Designing a minibinder against a putative vesicle coat protein

The target was the putative vesicle coat complex AP-1/AP-2/AP-4 protein from Pezizomycotina, possibly just one domain of it.

Target sequence: MSSGGGDAKLFARGKVAELRQELNSGGKKDKNYSAKKIALKKIVANMTMSNNDMIALFPDIIDCMNLPSLEIKKMCFLFLVNYSRMKPEIALKALPILVNVR

Starting binder sequence: SEEEEAAERFARSFGSFESFAVIAIALDELAKRHPDDEEILEIIDEVDDLLIEYLQEGGESEEIMRQIKRKLRKLLQ

Computed backbone of the complex, before any changes:
């Protein structure tokens, strides 16, 4: 059927949606936040490869910042620092959240 | 639980270093957007002083970070 060029284009457009779904796939019963940790590692990896599309996940990152996990907080802050350097308005949007992080 | 509380304390301390970078970038941008607002600029100067003190203390003072957050809340009103 279809493949080749069409697959590459669909893969690129679907990456953010795939990672968003993975990030939010863990249930409220996942007290270790395993799904979130795995997804965040993938998000950070894509970010370090200069994938600017990951910025679309900013709202999802903000939702993770208060979770009681050092690993999650660190990855969320790496995301924020990286994109704030490129687009300072990200830092402004994060500021209200940061003043309430425990 | 004791483990959950310990993890929160550690995460707050660690997040404070990264928070410094984001806060500094945010304040610079805010000052650029409000170059003539003396109240905003004064609060930013006060936070800048606290951030310098925070770094001089090694980024570990919860008291200084609490003061920073208090002043940031004034900016966000």

All structures and effects on binding described here came from computation rather than experiment.

The first candidate changed G to E at position 15 of the binder, and as a result predicted affinity was neither gained nor lost. Neither the glycine, in the first helix, nor its replacement made a lasting contact with the target, so the new charge apparently had no partner. The starting sequence remained the best design so far.

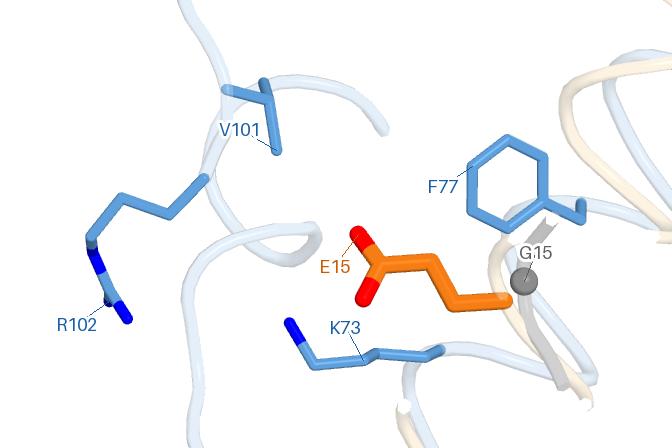
G to E at binder position 15 near target K73, F77, V101 and R102, with the old side chain gray, the new one orange and target residues blue. The close-ups each come from a single predicted structure, whose polar contacts are dashed; the description keeps to bonds found in a majority of the models.

With E to D at position 29, L to Y at position 30 and K to I at position 69 in place, the binder was predicted to bind far worse. Its E29 had rested against target P88 and L92, and its L30 against target L92. Its K69 had touched target V99 and hydrogen-bonded to the backbone of V101, which an isoleucine side chain cannot do. No reliable binding pose emerged, so the loss could not be traced to one mutation. All three were dropped.

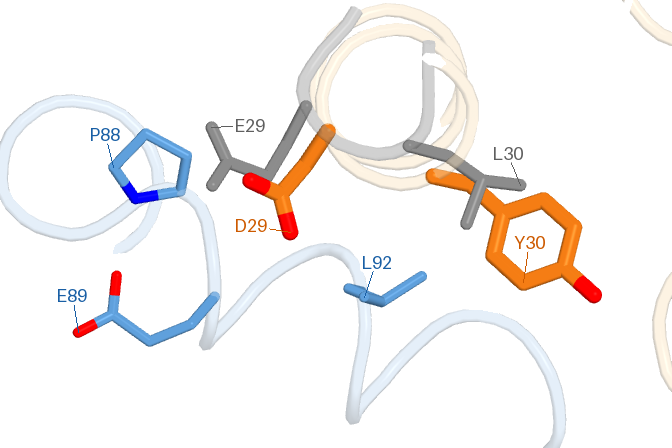
E to D at binder position 29 and L to Y at position 30, with target P88, E89 and L92.

Carrying G to N at position 15 and E to K at position 29, the modelled complex appeared less stable than that of the best design so far. Again the binder could not be placed reliably. Position 15 had been away from the contacts and had tolerated glutamate, so suspicion fell on reversing the charge beside target P88 and L92, though that mutation was never tested alone. Neither was kept.

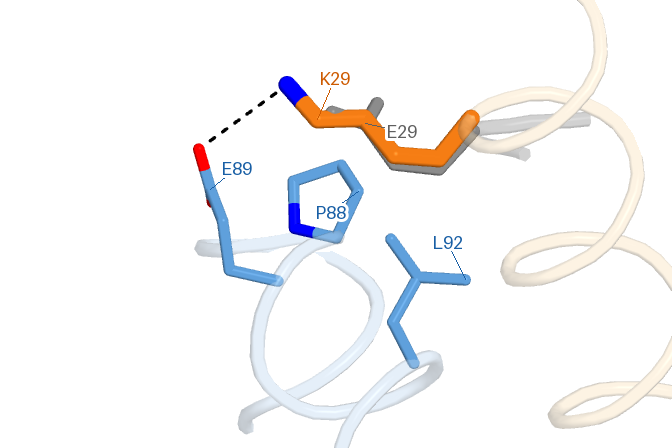
E to K at binder position 29, with target P88, E89 and L92.

A variant with A to R at position 11 and S to V at position 19 was predicted to be the stronger binder. The binder's A11 had touched target L70, whereas R11 had no lasting partner. Position 19, in the second helix, lay against target F77 before and after. Valine offers an aromatic ring more nonpolar surface than serine does, which may explain the gain, but the two mutations were not separated. Both were carried forward.

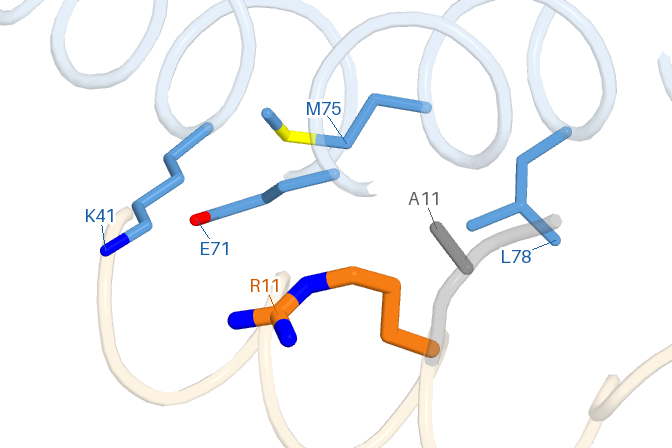
A to R at binder position 11, with the old binder laid onto the new pose and target K41, E71, M75 and L78 drawn.

After I to V at position 25 and L to R at position 72, predicted affinity stayed about level. The binder's shorter V25 still met target S84 and R85 but no longer P88 and A91. In its fourth helix, L72 had lain on target L95 and V99; R72 instead touched L92 and P96 and hydrogen-bonded to the backbone of L92 and K93. The binder sat in a different pose, apparently exchanging one set of contacts for a comparable one. The pair was not adopted.

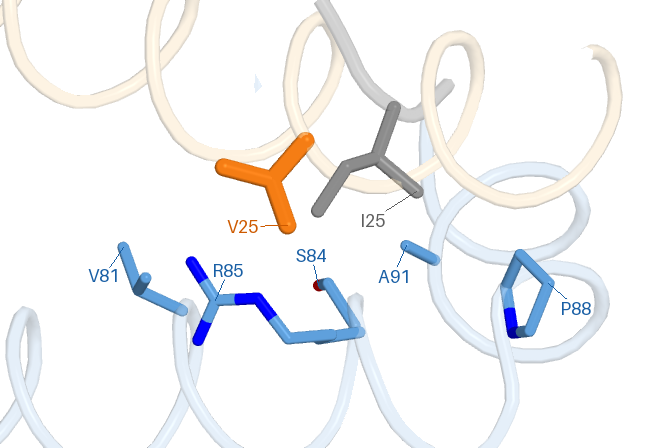
I to V at binder position 25, with target V81, S84, R85, P88 and A91.

With L to M at position 51, the binder was expected to bind better. This position, in the third helix, had no lasting target contact in either form, yet the pose shifted. Binder I23 gained contact with target L95, while binder E18 left target L78, binder A21 left target V81, and binder K69 lost its hydrogen bond to target V101. Flexible methionine may have let the helices settle differently, though the contacts alone did not explain the gain. M51 was retained.

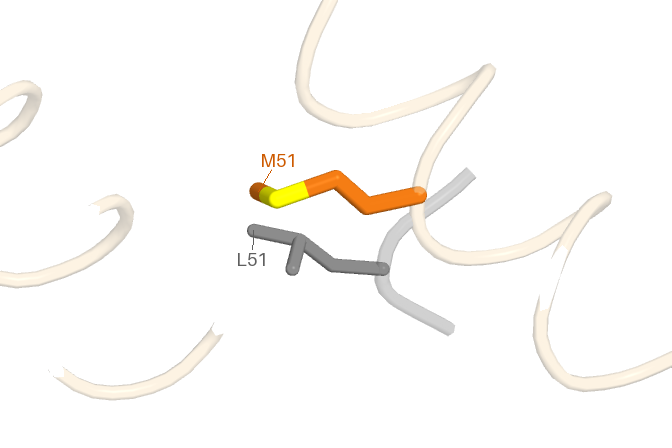
L to M at binder position 51, with no target residue near enough to be drawn.

Carrying E to L at position 2 and A to F at position 26, the complex was computed to be far less stable. Position 2 stayed clear of the target. Binder F26 met the same target residues as the alanine had, A91, L92 and L95, but its neighbors suffered: binder V22, I23 and L30 lost target L80, L95 and L92, respectively. New contacts from binder F10 to target V101, and from binder F14 to target L98 and V99, did not compensate. The large ring probably wedged the second helix away from the surface. Both mutations were discarded.

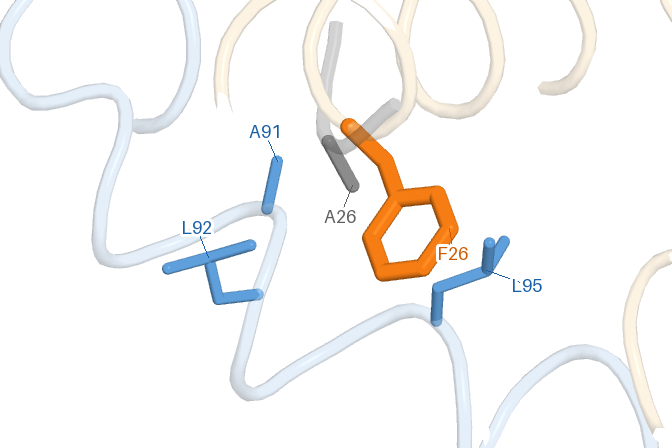
A to F at binder position 26, with target A91, L92 and L95.

The candidate with L to N at position 76 was the weaker binder in the prediction. Near the end of the fourth helix, binder L76 had covered target L95 and P96, while asparagine reached only P96. A polar amide is a poor partner for these nonpolar side chains, which likely accounted for the loss. Leucine stayed.

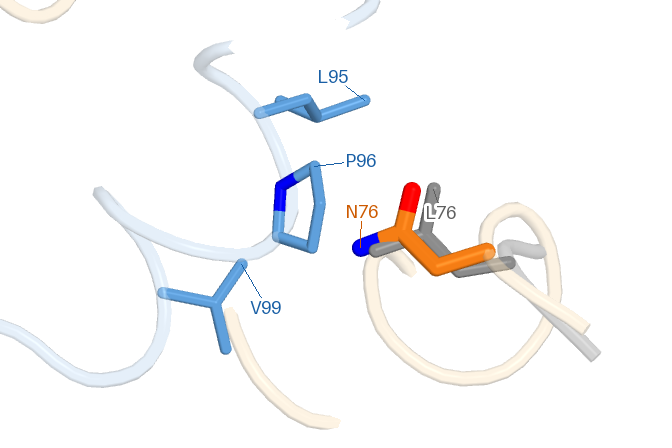
L to N at binder position 76, with target L95, P96 and V99.

As a result of V to I at position 22, the binder gained predicted affinity. Both residues sat among target L80, V81, A91 and L98, a hydrophobic patch facing the second helix. Because the partners were unchanged, isoleucine's extra carbon presumably filled the same space more completely. I22 joined the best design so far.

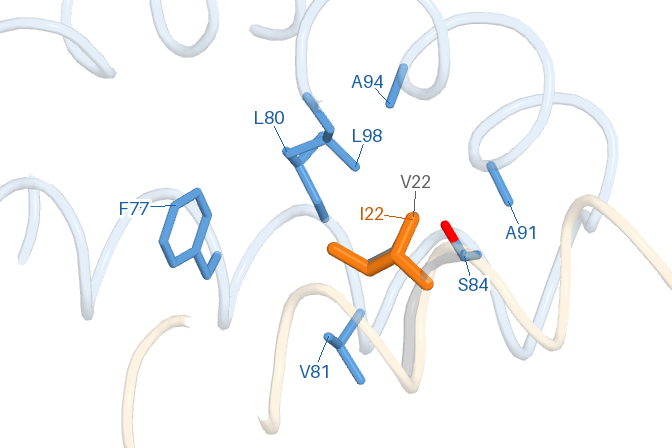
V to I at binder position 22, with target F77, L80, V81, S84, A91, A94 and L98.

With I to V at position 22 and L to F at position 72, modelled binding was far worse. Binder V22 kept its four partners but presumably gave up the closer fit just gained. Binder F72 touched target L95 and V99, as leucine had, while neighboring binder R73 lost contact with V99. The rigid ring may have fitted awkwardly and added to the cost of the reversal. The candidate was set aside.

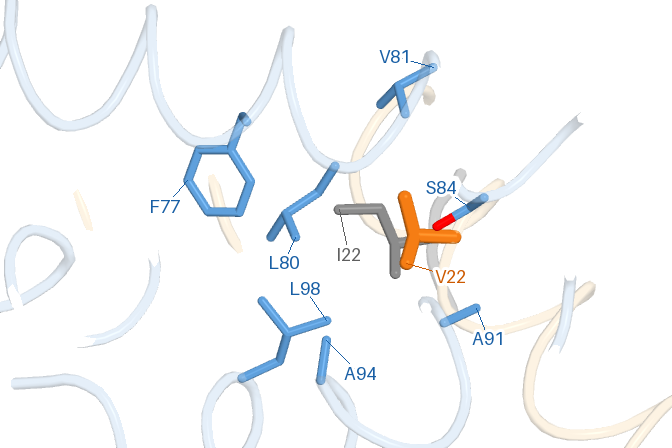
I to V at binder position 22, with target F77, L80, V81, S84, A91, A94 and L98.

Carrying F to Y at position 10, I to R at position 25 and E to D at position 62, the predicted complex appeared much less stable. Binder position 10 switched from target L70 to V101, and position 62 remained out of contact. Binder R25 hydrogen-bonded to the backbone of target S84 and still touched R85 and A91, but lost P88, while binder I22 picked up target S84. Placing a positive charge beside target R85 may have been costly, although its share was not isolated. None of the three was kept.

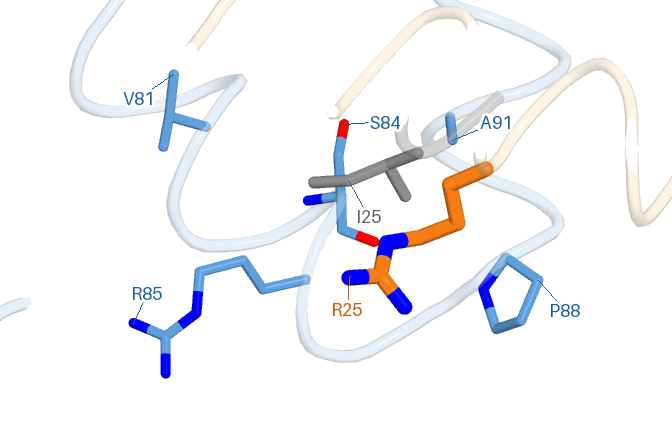
I to R at binder position 25, with target V81, S84, R85, P88 and A91.

The variant with V to S at position 19 and I to F at position 22 was predicted to be a far weaker binder. It had no dependable pose from which to read new contacts. Serine removed nonpolar surface facing target F77, but the starting design had docked with that serine. This suggested that phenylalanine was too bulky for the patch formed by target L80, V81, A91 and L98. Binder V19 and I22 stayed.

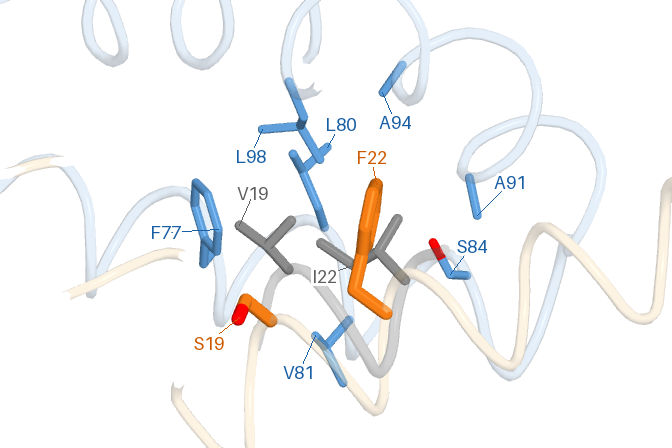
I to F at binder position 22 and V to S at position 19, with target F77, L80, V81, S84, A91, A94 and L98.

Changing A to E at position 21 brought a gain in computed affinity. The binder's alanine no longer had a lasting contact, whereas the longer glutamate lay against target V81 and formed a salt bridge with target R85. Its carbon chain suited the valine and its negative tip suited the arginine, a likely reason for the improvement. E21 was carried forward.

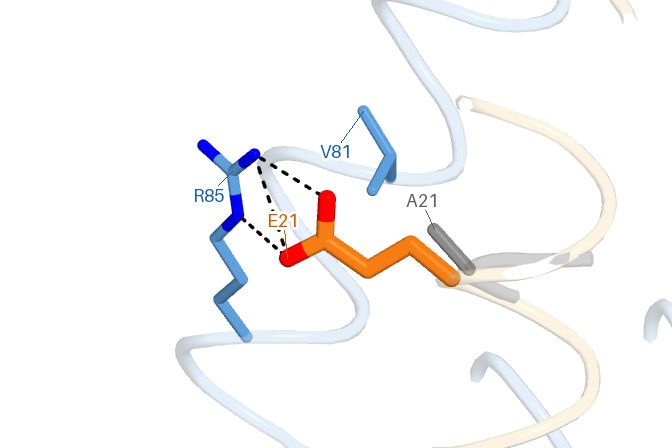
A to E at binder position 21, with target V81 and R85.

With S to T at position 13, F to P at position 17 and M to L at position 65, the model indicated better binding. Binder S13 had lacked a stable partner, but T13, with one more methyl group, met target K73 and F77. Binder R12 also came to rest on target L70. Positions 17 and 65 made no lasting target contact before or after, though proline at the start of the second helix may have steadied the fold. The credit could not be divided, and all three were retained.

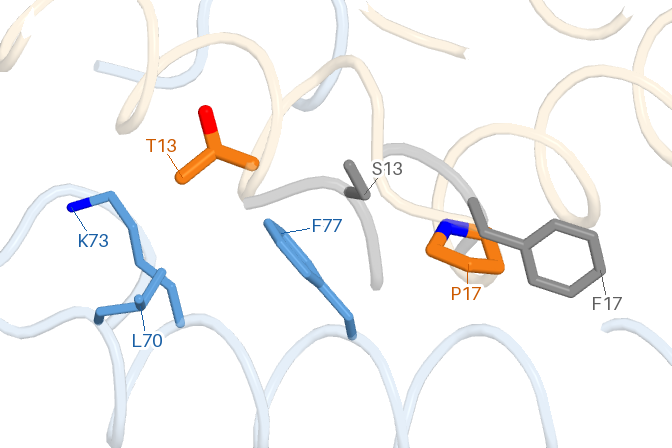
S to T at binder position 13 and F to P at position 17, with the old binder laid onto the new pose and target L70, K73 and F77 drawn.

Carrying R to I at position 33 and L to V at position 76, the modelled complex appeared about as stable as that of the best design so far. Binder R33 had leaned on target L92, which I33 only grazed. Binder V76 kept both target L95 and P96, unlike the earlier asparagine, suggesting that nonpolar character mattered more than length there. Neither mutation was adopted.

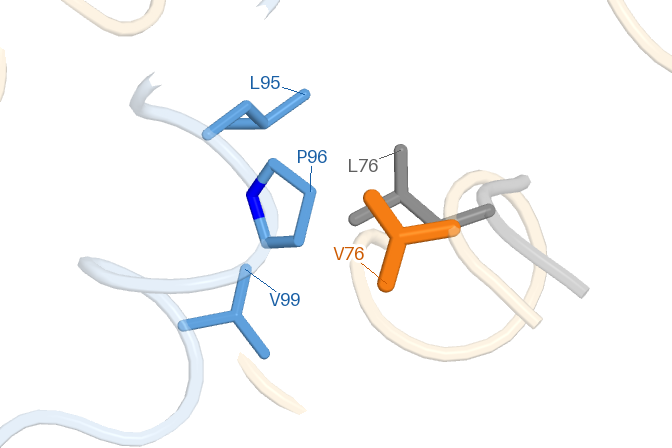
L to V at binder position 76, with target L95, P96 and V99.

The variant with R to E at position 12, F to Y at position 14 and V to K at position 19 was expected to be the weaker binder. Binder E12 stayed on target L70 and added a salt bridge to K74. Binder position 14 moved from target L98 to V101 and R102, hydrogen-bonding to the V101 backbone. Binder K19 kept target L98 and hydrogen-bonded to its backbone, but left F77. Binder T13 also lost target F77, and binder E29 lost target L92. The new polar bonds seemingly did not repay the lost packing, and the candidate was dropped.

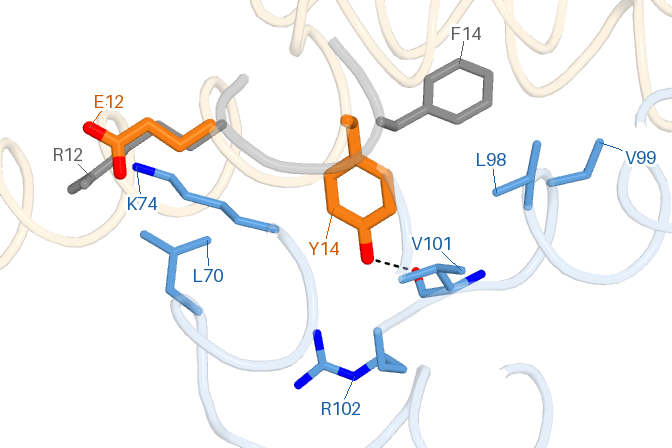
R to E at binder position 12 and F to Y at position 14, with target L70, K74, L98, V99, V101 and R102.

The best design overall was therefore the one completed by T13, P17 and L65, which also carried R11, V19, E21, I22 and M51. It was predicted to bind far better than the starting design, with a confidently modelled interface.

Final binder sequence: SEEEEAAERFRRTFGSPEVFEIIAIALDELAKRHPDDEEILEIIDEVDDLMIEYLQEGGESEEILRQIKRKLRKLLQ

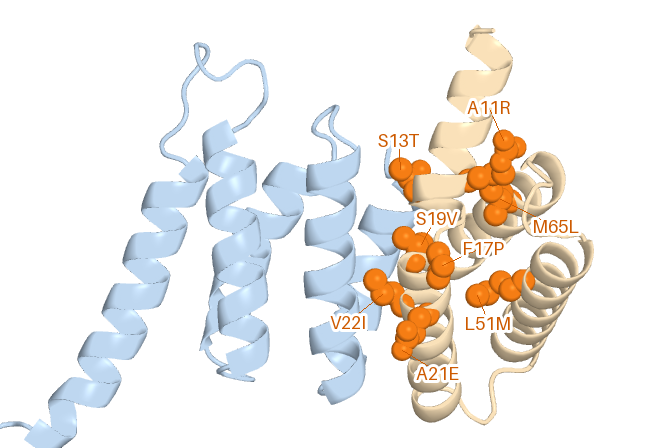
The whole final complex, with the target pale blue, the binder pale orange and side chains that differ from the start as orange spheres.

For this target, the predictions favored a closely fitted, mostly nonpolar face centered on the binder's second helix. They favored isoleucine at binder position 22 against target L80, V81, A91 and L98, and small alanine at 26 against target A91, L92 and L95. Binder T13 and V19 covered target F77, I25 reached target P88, and E29 and L30 met target L92. On the fourth helix, leucine at 72 and leucine or valine at 76 suited the target surface around L95, P96 and V99. At the edge, glutamate at binder position 21 was favored, pairing with target R85.

The predictions argued against a polar amide at binder position 76. Less firmly, since these mutations came in groups, they argued against phenylalanine at 22, 26 or 72, arginine at 25, replacing E29, and trading contact with target F77 for extra polar bonds.